User: My starting design is a 65-residue minibinder: QKYLVGLFFSEVTKNFIAIYDEGVLIVLARKGASEKEIRKFVEKVKKEVPNVKKIFIFKFPFKNQ
Its target is a bacterial anti-sigma factor antagonist: MFDSKVGEDGTIFVSGRLDASQVDKADEALANITGPTVLDLSGLEYISSAGISVILKLYKRLSDSGDTLTLTNLSSRVQTVFKYAGLDQVFHIT
How does it sit?

Reply: Its strands lie across the target's helices. Binder Ile19 meets target Ala85 and Leu87, while binder Ile26, Leu28, Phe58 and Phe60 gather around target Leu56. All structures and binding outcomes here are predictions, without experimental support.

User: Binder Ile19 touches target Ala85 and Leu87. Would binding be better or worse with tyrosine in its place?

Reply: Far worse, by prediction. Tyrosine keeps both partners and reaches target Ser49 and Ile52, but binder Ile26 loses target Ile52 and Leu56. The ring probably crowds its neighbor.

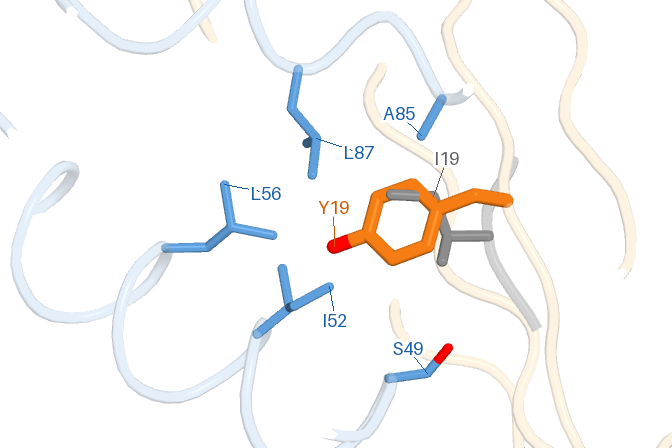
Tyrosine (orange) in place of binder Ile19 (gray), with target Ser49, Ile52, Ala85 and Leu87 (blue). Throughout, dashed lines are the polar contacts of just the one model drawn; only those that persist from model to model count as bonds in the text.

User: Binder Leu4 touches target Arg77 and pairs backbones with target Ile47; binder Ile26 touches target Ser49, Ile52, Ser53 and Leu56. Would glycine in place of Leu4 and glutamine in place of Ile26 be worth keeping?

Reply: Not especially; predicted binding barely changes. Glycine adds a backbone hydrogen bond to target Glu45, and glutamine bonds to target Ser49 and Ser53. Binder Ile19 loses its contacts, perhaps offsetting these gains.

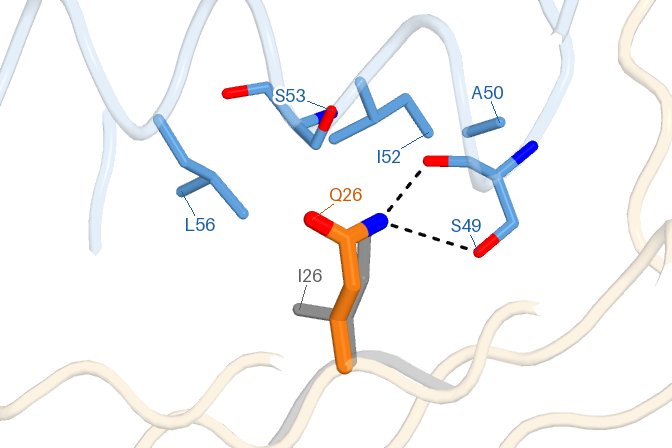
Glutamine in place of binder Ile26, with target Ser49 and Ser53.

User: Binder Asp21 hydrogen-bonds through its backbone to target Ser49. Could glycine there, with histidine in place of Ile26, boost binding?

Reply: No, they likely reduce it in the model. The backbone bond survives, but histidine holds only target Ser53 and Leu56, and the binder's first strand loses contacts. Either substitution could be responsible.

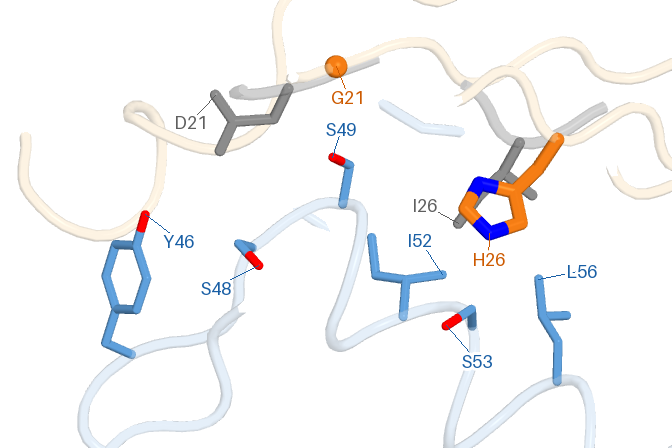
Glycine and histidine in place of binder Asp21 and Ile26, with target Ser49, Ser53 and Leu56.

User: Binder Glu22, in a loop, has no lasting target contact. Better or worse with aspartate?

Reply: Neither; predicted binding is similar, despite a few lost contacts elsewhere. Aspartate keeps the charge and also finds no steady partner.

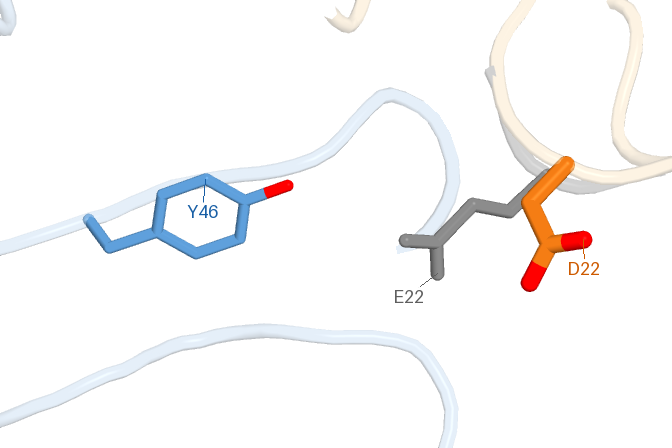
Aspartate in place of binder Glu22, with target Tyr46.

User: Would tyrosine in place of binder Ile26, against the target helix carrying Ser49 and Leu56, be worth keeping?

Reply: No, predicted binding declines. Tyrosine touches only target Ser49 and Ser53, and the binder's backbone bonds to target Ile47 disappear. The ring may be too bulky to settle there.

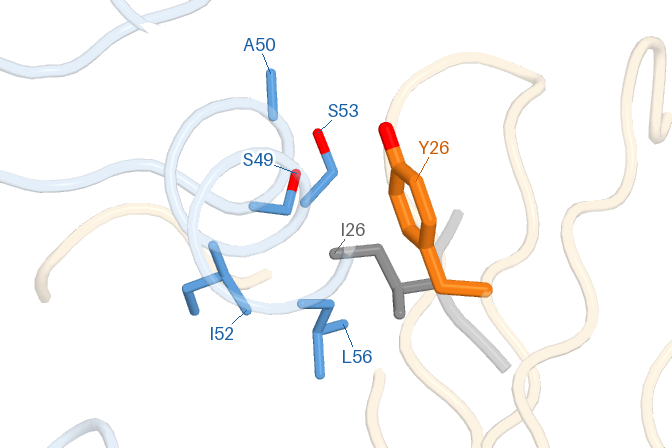
Tyrosine in place of binder Ile26, with target Ser49, Ile52, Ser53 and Leu56.

User: Binder Ile17 touches target Gly86, and binder Phe58 touches target Leu56 and Lys57. Could tyrosine in place of each boost binding?

Reply: No, predicted binding falls sharply. Binder Tyr17 adds target Ala85, but binder Tyr58 loses target Lys57, the first strand loses contacts, and binder Glu22 nears the like-charged target Asp19. The binder may shift, though neither substitution can be singled out.

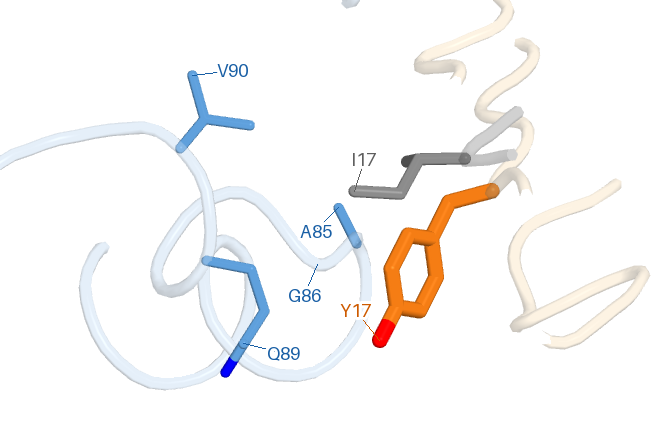
Tyrosine in place of binder Ile17, with target Ala85 and Gly86.

User: Better or worse with phenylalanine in place of binder Ile26, beside target Ile52 and Leu56?

Reply: Far worse, by prediction. No reliable bound arrangement emerges, so there are no contacts to interpret, but the result fits a site that accommodates rings poorly.

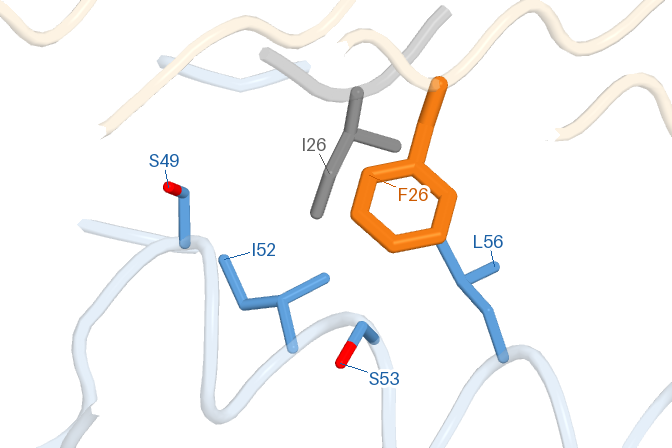
Phenylalanine in place of binder Ile26, with target Ser49, Ile52, Ser53 and Leu56.

User: Binder Phe56 rests against target Ser53 and Lys57. Would aspartate there be worth keeping?

Reply: Not especially; predicted binding hardly moves. Aspartate hydrogen-bonds to target Ser53, perhaps compensating for the lost ring. The start remains the best design so far.

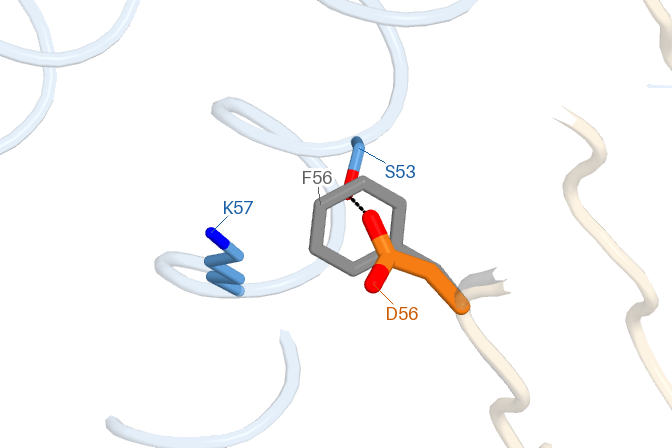
Aspartate in place of binder Phe56, with target Ser53 and Lys57.

User: Binder Phe60 touches target Leu56, Tyr59, Lys60 and Val90. Could valine in its place boost binding?

Reply: Yes, predicted binding improves, making this the best design so far. Valine touches only target Tyr59 and Val90, so contacts alone don't explain the gain. A compact, beta-branched residue may suit this strand better.

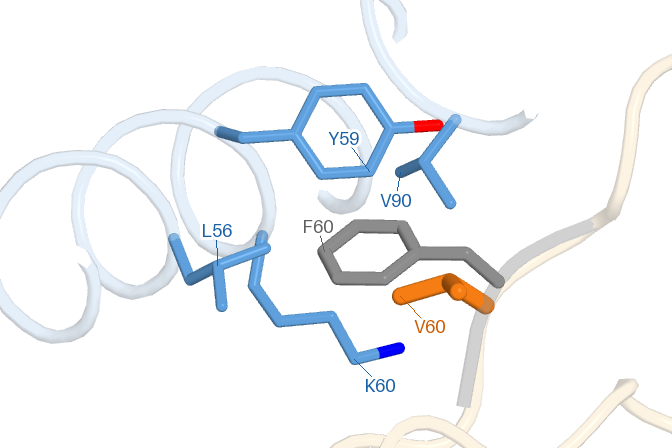
Valine in place of binder Phe60, with target Leu56, Tyr59, Lys60 and Val90.

User: With Val60 carried forward, binder Phe56 still meets target Ser53 and Lys57. Better or worse with aspartate there now?

Reply: Neither; binding is expected to be similar. Aspartate again bonds to target Ser53, while binder Lys54 nears the like-charged target Lys57. Gains and losses may cancel, and the binder keeps Phe56.

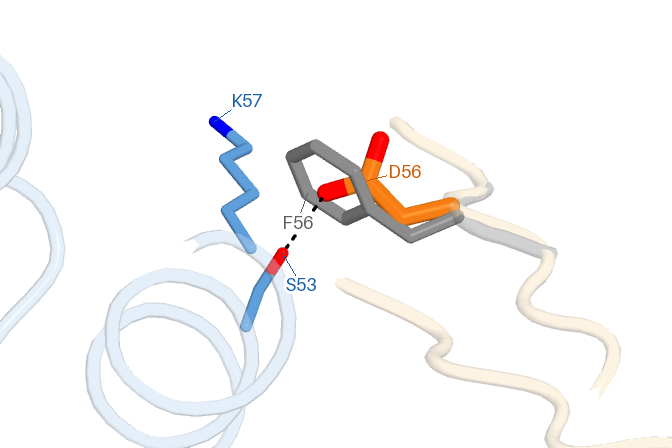
Aspartate in place of binder Phe56, with target Ser53 and Lys57.

User: Binder Leu4 now lacks steady contact, while Ile26 still touches target Ser49, Ile52, Ser53 and Leu56. Would arginine in place of Leu4 and valine in place of Ile26 be worth keeping?

Reply: Yes, predicted binding improves, and both carry forward. Arginine has no steady partner and valine touches only target Ser49, but binder Ile19 and Phe58 gain target Ser49 and Ser53, respectively. The smaller valine may let its neighbors approach, though credit belongs to the pair.

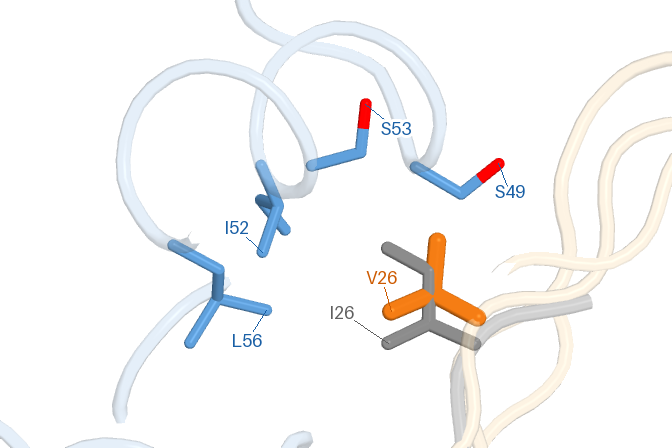
Valine in place of binder Ile26, with target Ser49, Ile52, Ser53 and Leu56.

User: Binder Ile55 makes no lasting target contact. Could leucine there boost binding?

Reply: No, predicted binding stays level. Leucine doesn't engage the target either, probably because this position faces away.

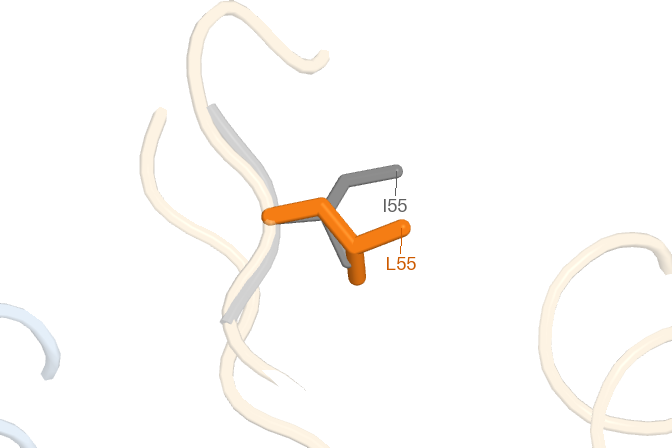
Leucine in place of binder Ile55, with no target residue near enough to draw.

User: Binder Lys63 touches target Gln89 and hydrogen-bonds to the backbones of target Gln89 and Phe91. Better or worse with histidine?

Reply: Neither, the prediction is similar. Histidine keeps target Gln89 and trades the bond to target Phe91 for a bond and contact with target Val90, apparently an even exchange.

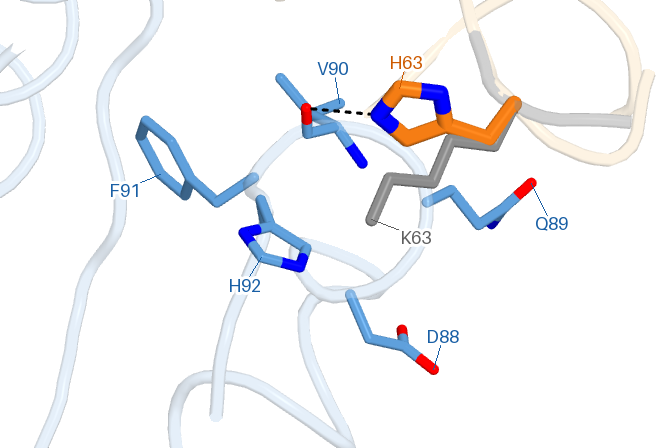
Histidine in place of binder Lys63, with target Gln89, Val90 and Phe91.

User: Binder Asn51 has no steady partner, whereas Phe56 meets target Ser53 and Lys57. Would glycine in place of Asn51 and histidine in place of Phe56 be worth keeping?

Reply: Not especially; modelled binding barely changes. Glycine stays unengaged and histidine retains only target Ser53, suggesting that reaching target Lys57 from here matters little.

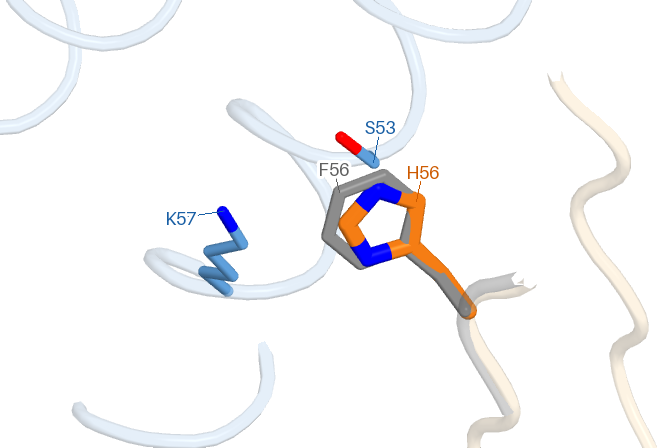
Histidine in place of binder Phe56, with target Ser53 and Lys57.

User: Could isoleucine in place of binder Phe56, beside those same target residues, boost binding?

Reply: No, binding is expected to stay level. Isoleucine only grazes target Ser53, again suggesting a tolerant position.

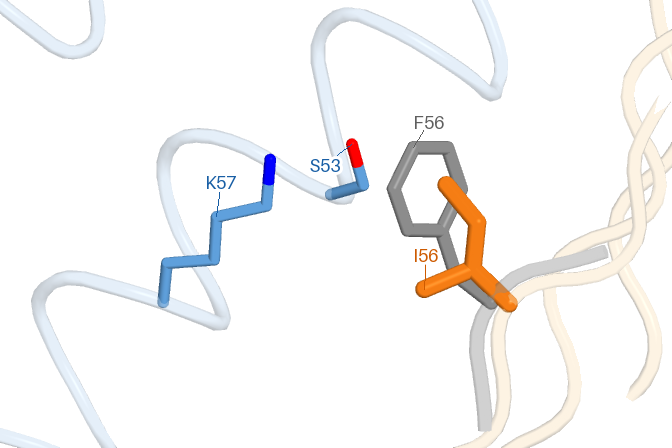
Isoleucine in place of binder Phe56, with target Ser53 and Lys57.

User: Binder Leu7 touches target Val81 at the start, but has no steady contact in the best design so far. Better or worse with glycine?

Reply: Better, by prediction, and it is kept. Glycine has no steady contact either. Binder Val60 gains target Lys60, but that also happens in designs with unchanged predicted binding, so the contacts leave this unexplained. Glycine might ease the turn in this loop.

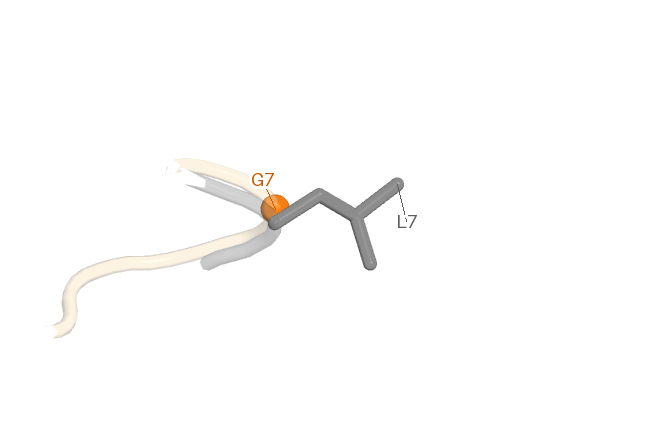
Glycine in place of binder Leu7, with no target residue near enough to draw.

User: Which design is best overall?

Reply: The one with Arg4, Gly7, Val26 and Val60, predicted to bind far better than the start, with a confidently modelled interface: QKYRVGGFFSEVTKNFIAIYDEGVLVVLARKGASEKEIRKFVEKVKKEVPNVKKIFIFKVPFKNQ

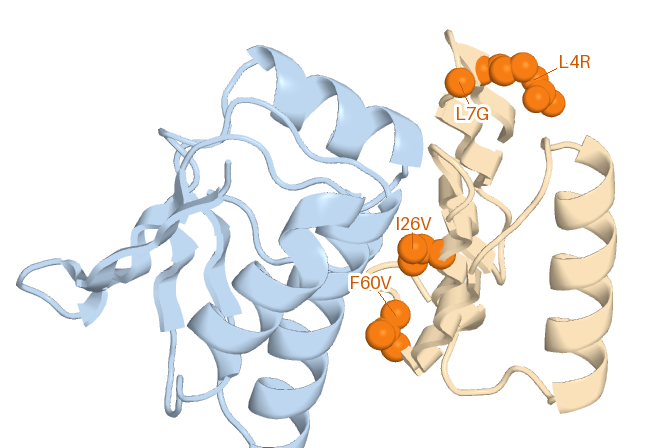
The final complex, with the target pale blue, the binder pale orange and side chains differing from the start as orange spheres.

User: What does this target want from a binder?

Reply: The predictions favor a hydrophobic sheet face against its helices. Binder Ile19 meets target Ile52, Ala85 and Leu87; binder Leu28 and Phe58 cover target Leu56; and binder Leu28, Val60 and Phe62 surround target Val90. Hydrogen bonds flank this patch, from the backbones of binder Asp21 and Val24 to target Ser49, and from binder Lys63 to target Gln89 and Phe91.

On the binder, they favor compact, branched side chains: isoleucine at 19, valine at 60, and valine at 26, the last seen only alongside Arg4. Glycine suits loop position 7, while position 56 tolerates aromatic, aliphatic or charged residues. They disfavor tyrosine at 19, rings at 26, and paired tyrosines at 17 and 58. Against this surface, fit appears to count for more than side-chain size.